Nanobody mutations against a LysM protein from Porcincola intestinalis

The target was the LysM peptidoglycan-binding domain-containing protein of Porcincola intestinalis.

Target sequence, possibly one domain of the protein: MSTKAEIWLNANNDSDAFQIPVNPESIKMTYKGITTSIKLDSFGEILHKGKREAATISFSSFFPAVYGSFCAYKDFPTPLQCNKKMIDRMESKLPVHFVYCDNKKVKNVDIYAYITSYVPEEKGGDPGTIQYSVELKEARTVPLKVIVNGRVNVETTRLGNFSEVTTYTIKKKDTLYKIAKSYYKKNVKKQKKKLIAKNKSTLASWNKKYKKAKGKNKKKYIRDGAYRLLIGGSLTMP

Starting nanobody, numbered sequentially along the chain: EVQLVESGGGLVQAGGSLRLSCVASGITISNSPYAWYRQPPGNERDWVATIGSYLELYADSVKGRFTVSRDNAKNTLYLQMNSLEPEDTATYYCWDNRRSIWGQGTLVTVSS

Predicted structure:
């Protein structure tokens, strides 16, 4: 029963926990960057920069019909029960919480991901055992619902441990107070303070860029007390 | 044959502590994953914590206040609850997902 790791595929915000009975020999993590081209003013080279693509996780293992020393724990679900858990997770509209935890209690992988492929197979030499391969893709926050009129609402999946992120795009005549007031119904002064704290580095960056800006570029900023708000810039709502 | 029996609930003032126990019989809890759930009065059952051999997971509402543990020699799961709030008032259950077995539950009432 000696394994040095645990691998979990938890559904419904961890309320349906599932530790796989047999750890794979390896887990492949694939990371890719996205580059977007930027055209330079002086007819220079085109440079592409983009956001990192969602990571892909893939591995193969089996759901054993019979307990053996290769199993991570005893009293695991039957192969058919494990198979049902995998199919249900893949058909869910919620990502699984994928956790790889070692015997020193270090979470070497701790992400939310959708099962994008699950291929079970029974082989004739081991009745009842289900071989499988699985591929997962990291769940990312995507700004899919943008509300015009100064509010930006970023729709995320309903994850208990996956923070919902809402952003607001600065427009002409905004103030931090007005933004807080339009988004929250009460305790607006308190909520304005939270909004400032959440965006401390962004606001500082805009102030610094304003001081370096010249001519028309200074007109991209609006004044709100000690702050210069970049029109078209984004704030993260608390 | 297979039973999970929770105990340790009771009435406690806000800010207080309780330790819940879940004694298993007919099965061995060692190295198998188990969970704690709670059901507030008039509400649906909510997940609280999960324990494996190495991994512990907690609902956001209890992180830093609750600790899950087990004693394999006693075949018992524990939930240490500190800094209790009135919102923690619920019947607490331990859960074996493989067998779809709930315990009878133990009531915790947190007064303000």
């Amino acid at each position: 029963m000696s394994t040095k790791a645990e691998i979990w595929l938890n559904a419904n915000n961890d309320s349906d926990a599932f530790q796989i009975p047999v750890n794979p020999e390896s887990i492949k993590m694939t990371y890719k960057g996205i580059t977007t081209s930027i055209k330079l003013d002086s007819f220079g080279e085109i440079l592409h920069k983009g956001k990192r693509e969602a990571a892909t996780i893939s591995f193969s293992s089996f759901f054993p019909a019979v307990y053996g020393s290769f199993c991570a724990y005893k009293d695991f679900p039957t192969p058919l029960q494990c198979n049902k858990k995998m199919i249900d997770r893949m058909e869910s509209k919620l990502p699984v919480h994928f956790v790889y935890c070692d015997n020193k209690k270090v979470k070497n992988v701790d992400i939310y991901a959708y099962i994008t492929s699950y291929v079970p197979e029974e082989k004739g030499g081991d009745p009842g055992t289900i071989q499988y391969s699985v591929e997962l893709k990291e769940a990312r926050t995507v700004p899919l619902k943008v509300i015009v009129n100064g509010r930006v609402n970023v729709e995320t999946t309903r994850l208990g441990n996956f923070s919902e992120v809402t952003t607001y795009t600065i427009k002409k005549k905004d103030t931090l107070y007005k933004i807080a007031k339009s988004y929250y119904k009460k305790n607006v002064k308190k909520q304005k303070k939270k909004l400032i704290a959440k965006n401390k580095s962004t606001l500082a960056s805009w102030n610094k860029k304003y001081k370096k800006a010249k001519g028309k570029n200074k007109k991209k900023y609006i004044r709100d007390g000690a702050y210069r708000l970049l029109i078209g810039g984004s704030l993260t709502m608390p | 044959e297979v039973q999970l029996v929770e105990s340790g609930g009771g009435l406690v003032q806000a800010g207080g502590s309780l330790r819940l126990s879940c004694v298993a019989s007919g099965i061995t809890i060692s190295n198998s994953p188990y969970a704690w759930y709670r059901q507030p009065p008039g509400n649906e059952r909510d997940w609280v914590a999960t324990i494996g051999s190495y991994l512990e997971l907690y609902a956001d509402s209890v992180k830093g206040r609750f600790t899950v543990s087990r004693d394999n020699a006693k075949n018992t799961l524990y939930l240490q609850m500190n800094s209790l709030e009135p919102e923690d008032t619920a019947t607490y259950y331990c859960w074996d997902n493989r067998r779809s077995i709930w315990g009878q539950g133990t009531l915790v009432t947190v007064s303000s």

All structures and outcomes below were predicted by computer and judged at the modelled interface, not measured.

1. The first candidate put threonine in place of Ser32 in the binder's CDR1, where serine hydrogen-bonded to the backbone of target Lys74. It was a poorer predicted binder, so the starting design remained the running best. Threonine kept the bond, while binder Tyr54 lost touch with target Ala5. The contacts offered no clear explanation.

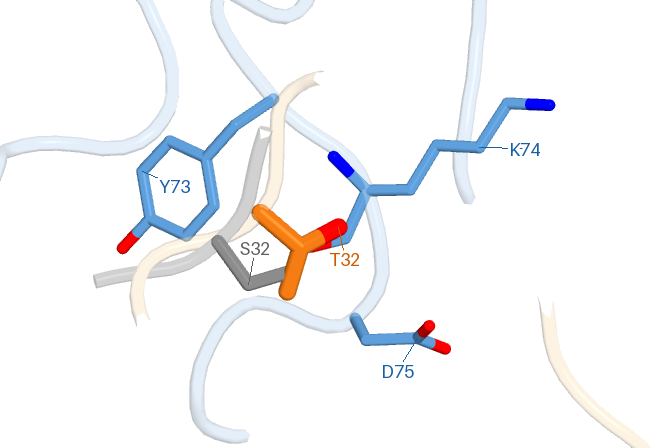
Threonine in place of Ser32 near target Tyr73, Lys74 and Asp75, with the old side chain gray, the new one orange and target residues blue. Each close-up shows one of several predicted models, with close polar atoms joined by dashes; the text counts only contacts that most of the models share.

2. Next came isoleucine in place of Gly52, a CDR2 residue that only grazed target Glu6 and Trp8. The modelled interaction got much weaker, and the mutation was dropped. Isoleucine lay against Trp8, but the binder shifted. Despite new contacts elsewhere, its Ser32, Pro33 and Thr50 lost their holds on target Lys74, Tyr73 and Trp8, respectively. The original pose probably had no room for a branched side chain here.

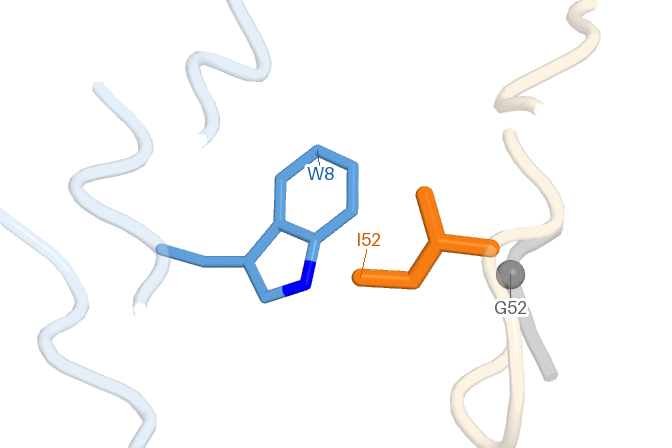
Isoleucine in place of Gly52 beside target Trp8, with the old binder laid onto the new pose.

3. This candidate combined alanine in place of Ser53 with phenylalanine in place of Tyr54. Both CDR2 residues made backbone hydrogen bonds to target Glu6, and the tyrosine also rested against target Lys4, Ala5, Glu6, Asp102, Asn103 and Lys105. The pair was predicted to improve binding and became the running best. Both backbone bonds survived, and the ring traded Lys4 for Thr3. Neither lost hydroxyl had an evident bonding partner, so removing them may have eased burial, though neither mutation could be credited alone.

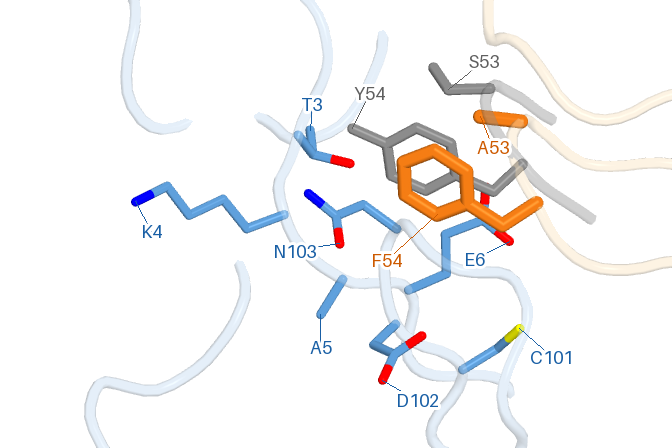
Alanine in place of Ser53 and phenylalanine in place of Tyr54, among target residues 3 to 6 and 101 to 103.

4. In CDR3, glycine went in place of Arg98, which touched target Asp75 and hydrogen-bonded to the backbone of target Lys74. The candidate outperformed the running best in silico and replaced it. Glycine only brushed target Asp75, Phe76 and Pro77, and binder Asp96 now sat near the like-charged Asp75. Contacts alone did not explain the gain, but shedding a long side chain may have let the loop settle more comfortably.

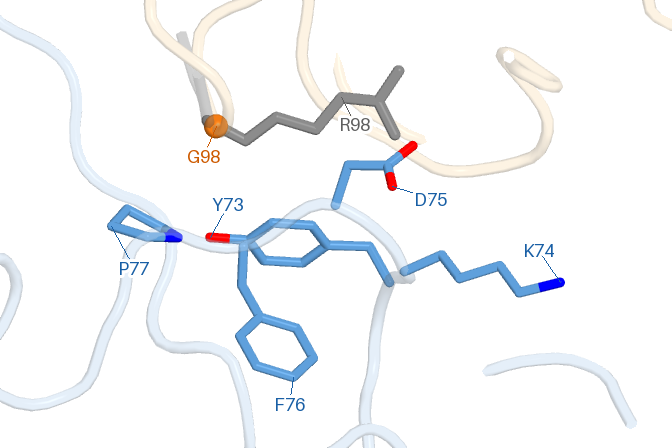
Glycine in place of Arg98, beside the target loop from Tyr73 to Pro77.

5. Glutamine in place of Phe54 was paired with leucine in place of Asn97. The ring had covered the target patch around Glu6 and Asn103, while the CDR3 asparagine hydrogen-bonded to the backbone of target Ala17. This candidate was predicted to bind worse and was set aside. Glutamine gained a bond to the backbone of target Lys105 but lost target Thr3, Ala5 and Asp102, and leucine touched Ala17 without bonding. Either loss could have been responsible.

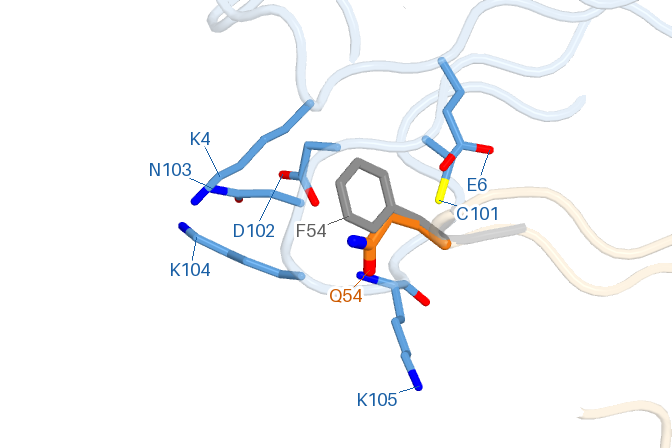
Glutamine in place of Phe54, near target Lys4, Glu6 and residues 101 to 105.

6. Glutamine in place of Gly52 came together with isoleucine in place of Phe54. The glycine had lain lightly against target Glu6 and Trp8, and the ring across its broad patch. Predicted binding was severely impaired, and neither mutation was kept. No reliable pose emerged, so new contacts could not be read. Crowding at position 52 would fit candidate 2, although losing the ring may also have mattered.

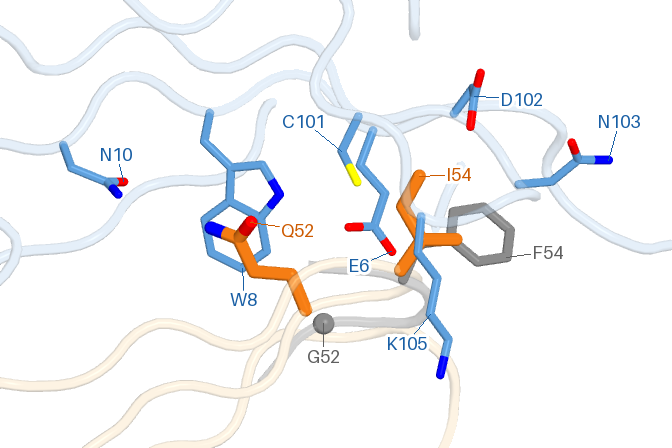
Glutamine in place of Gly52 and isoleucine in place of Phe54, laid onto the earlier pose near target Glu6, Trp8 and Asn103.

7. The next candidate carried tyrosine in place of Leu55 and glutamate in place of Arg99. The CDR2 leucine nestled against target Trp8, Val99, Cys101 and Lys107, with a backbone bond to target Glu6, and the CDR3 arginine formed a salt bridge with target Asp75. It was a far poorer predicted binder and was discarded. Tyrosine retained leucine's contacts, whereas glutamate placed a negative charge beside Asp75. Turning attraction into repulsion was the likelier cause, though the tyrosine was never tested alone.

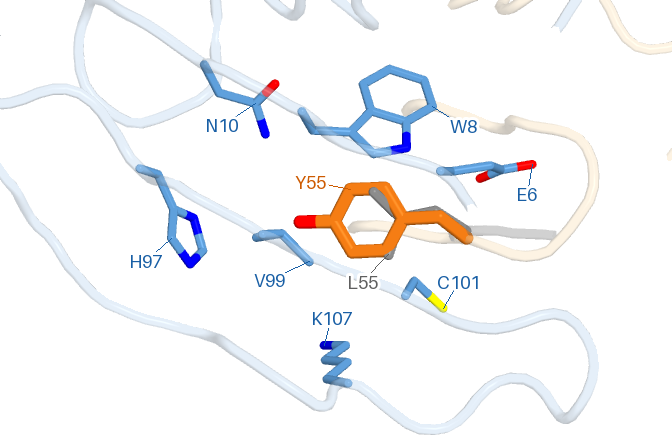
Tyrosine in place of Leu55 near target Trp8, Val99, Cys101 and Lys107, with the old binder laid onto the new pose.

8. Aspartate was tried in place of Gly98, which had skimmed target Asp75, Phe76 and Pro77. The candidate underperformed badly in silico, and glycine stayed. Aspartate pressed against target Tyr73 and Pro77. A carboxylate is costly to strip of water, and it probably suited neither these largely nonpolar neighbours nor a loop bearing Asp75.

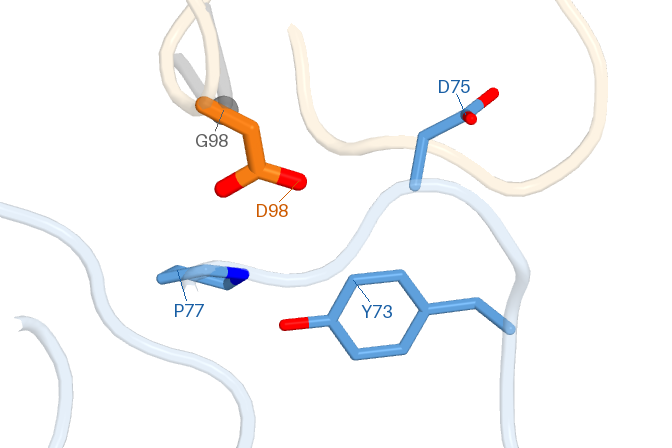
Aspartate in place of Gly98 near target Tyr73, Asp75 and Pro77, with the old binder laid onto the new pose.

9. Serine in place of Asn31 accompanied alanine in place of Leu55. The CDR1 asparagine had only faint contact with target Thr3, Gln19, Ala72 and Tyr73, while the leucine occupied the patch around target Trp8 and Val99. The modelled interaction got weaker, leaving the running best unchanged. Serine remained peripheral. Alanine kept the backbone bond and still met target Trp8 and Cys101, but its side chain no longer reached target Val99 or Lys107. Lost hydrophobic packing was a plausible, though not isolated, cause.

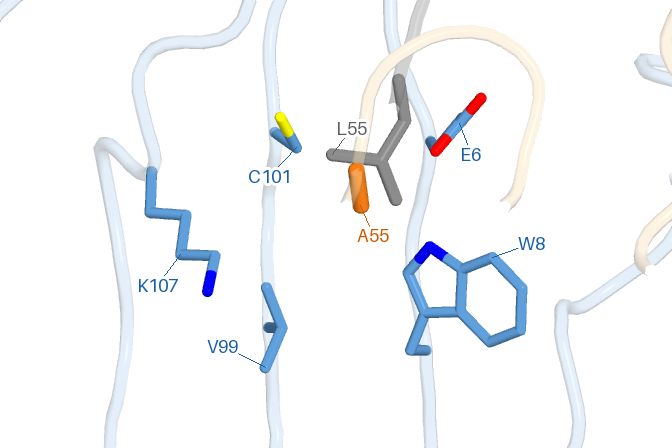
Alanine in place of Leu55, facing target Glu6, Trp8, Val99, Cys101 and Lys107.

10. This candidate had leucine in place of Pro33 in CDR1 and tyrosine in place of Thr50 in CDR2. Both original residues leaned on target Trp8, and the proline also met target Tyr73. It was predicted to bind much worse and went no further. The pose moved: leucine kept only Trp8, tyrosine lay on target Ala17, and binder Asn97 lost its bond to that alanine. The larger side chains probably disturbed a close fit around Trp8.

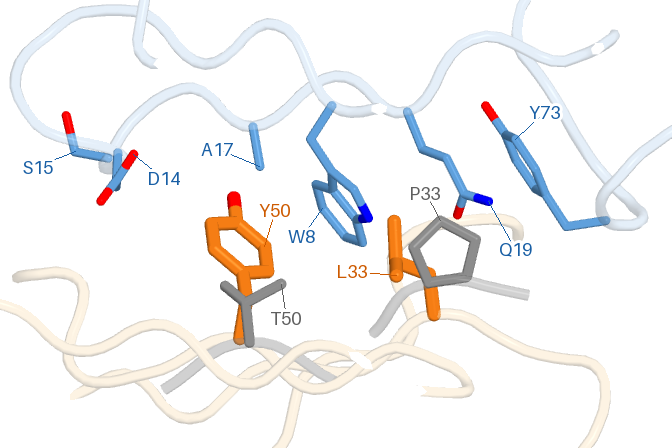
Leucine in place of Pro33 and tyrosine in place of Thr50, near target Trp8, Asp14, Ala17 and Tyr73.

11. Tyrosine in place of Thr50, the threonine resting on target Trp8, was then tested alone. It was predicted to impair binding greatly, and threonine was retained. The tyrosine touched target Trp8, Asp14 and Ala17 and hydrogen-bonded to the target backbone from Asp14 to Ala17, while binder Leu57 lost Asp14. Extra contacts therefore did not ensure a better prediction. The ring may have been too bulky for this site, even without the mutation at position 33.

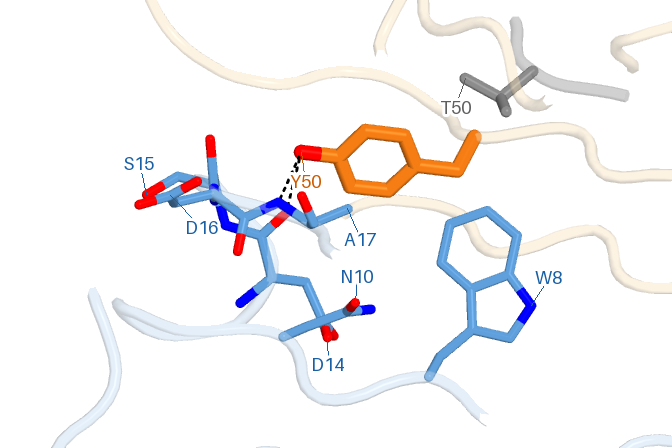
Tyrosine in place of Thr50, beside target Trp8, Asn10 and Asp14 to Ala17.

12. Proline went in place of Gly98, the light contact with target Asp75, Phe76 and Pro77. Predicted binding was essentially unchanged, so the running best kept glycine. Proline settled against target Tyr73, Phe76 and Pro77. Its compact, uncharged ring apparently fitted, which suggested that glycine's flexibility was not essential.

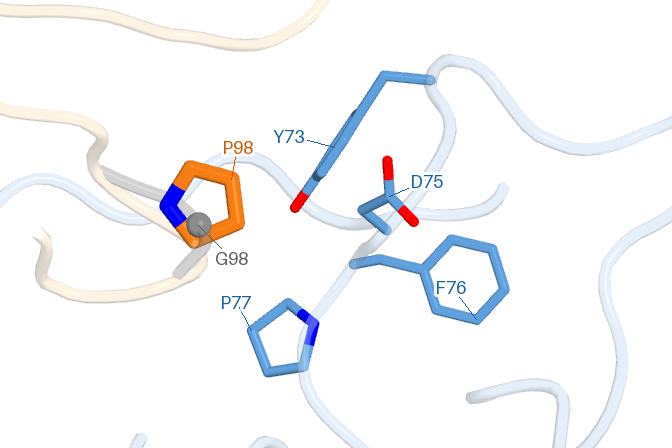
Proline in place of Gly98 near target Tyr73, Asp75, Phe76 and Pro77, with the old binder laid onto the new pose.

13. Aspartate in place of Asn97 altered the residue that hydrogen-bonded to the backbone of target Ala17. The result was a poorer predicted binder, which was not carried forward. Aspartate barely reached Ala17, and the bond disappeared. Asparagine's amide can donate a hydrogen bond, unlike aspartate or the leucine of candidate 5, so that ability probably mattered.

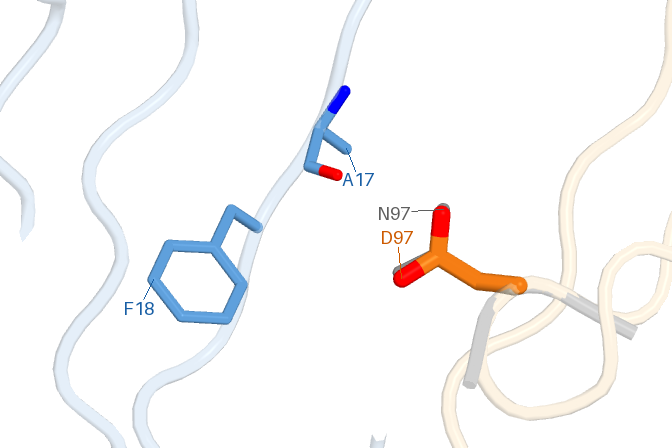
Aspartate in place of Asn97, next to target Ala17 and Phe18.

14. Leucine was put in place of Gly98, at the edge of target Asp75, Phe76 and Pro77. The modelled interaction became far weaker, and glycine again stayed. Leucine made fuller contact with all three, yet hydrophobicity evidently was not enough. Alongside arginine, aspartate and proline, it suggested that this site disfavoured side chains projecting far from the backbone.

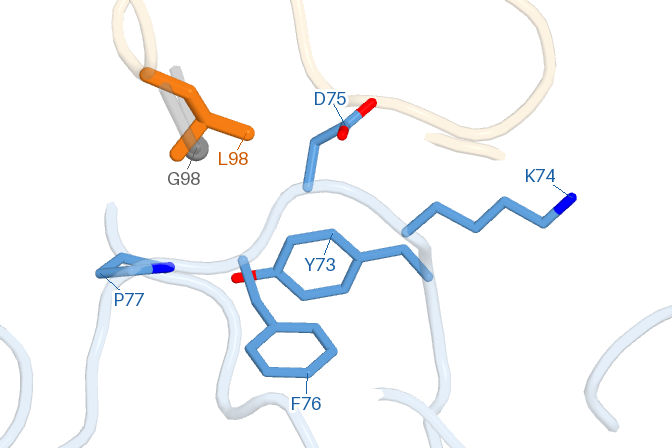
Leucine in place of Gly98, against the target loop from Tyr73 to Pro77.

15. Alanine in place of Ser32 was combined with leucine in place of Phe54. In the running best, the serine touched target Tyr73 and the ring spanned target Thr3, Ala5, Glu6, Asp102, Asn103 and Lys105. The candidate underperformed in silico and was not adopted. Alanine preserved the Tyr73 contact, while leucine gained target Cys101 but lost Ala5, Asp102 and Asn103. Reduced coverage at position 54 seemed the likelier cause, although the two mutations were not separated.

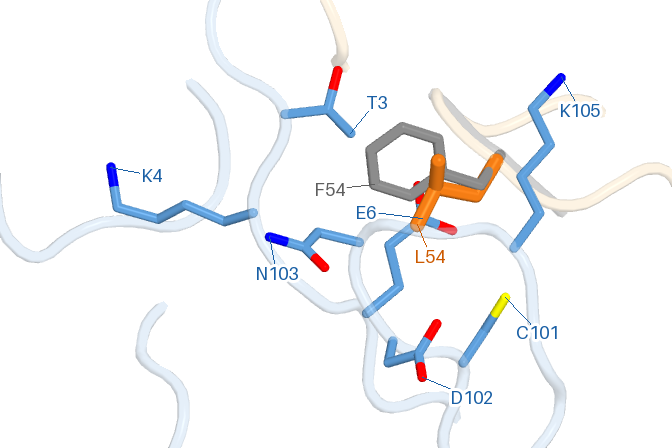
Leucine in place of Phe54 near target Thr3, Glu6 and residues 101 to 105, with the old binder laid onto the new pose.

The overall best was candidate 4, with alanine in place of Ser53, phenylalanine in place of Tyr54 and glycine in place of Arg98. It was predicted to bind far better than the starting design, with a confidently modelled interface.

Final sequence: EVQLVESGGGLVQAGGSLRLSCVASGITISNSPYAWYRQPPGNERDWVATIGAFLELYADSVKGRFTVSRDNAKNTLYLQMNSLEPEDTATYYCWDNGRSIWGQGTLVTVSS

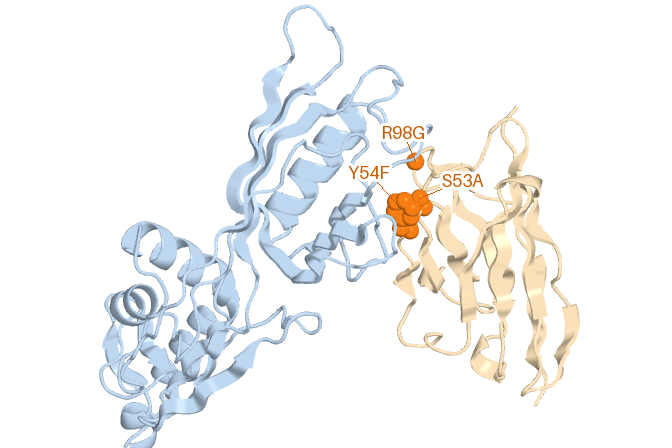
The whole final complex, with the target pale blue, the binder pale orange and the side chains that differ from the start as orange spheres.

For this target, the predictions favoured a CDR2 whose backbone at positions 53 to 55 hydrogen-bonded to target Glu6, with alanine at 53, a phenyl ring at 54 and leucine at 55 reaching target Trp8 and Val99. Around Trp8 they favoured compact binder residues: Pro33, Thr50 and Gly52. In CDR3 they favoured an amide at 97 for the backbone of target Ala17, glycine or proline at 98, and a positive charge at 99 facing target Asp75. Binder Tyr37, Trp47 and Leu57 also met the target's Asp14 and Ser15 region, but were never varied. The preferences at 33, 53, 54, 55 and 99 rested on paired mutations and were less certain. The predictions argued against bulk at 50 and 52, projecting side chains at 98, and new acidic residues at 97 to 99, even where a mutation added contacts.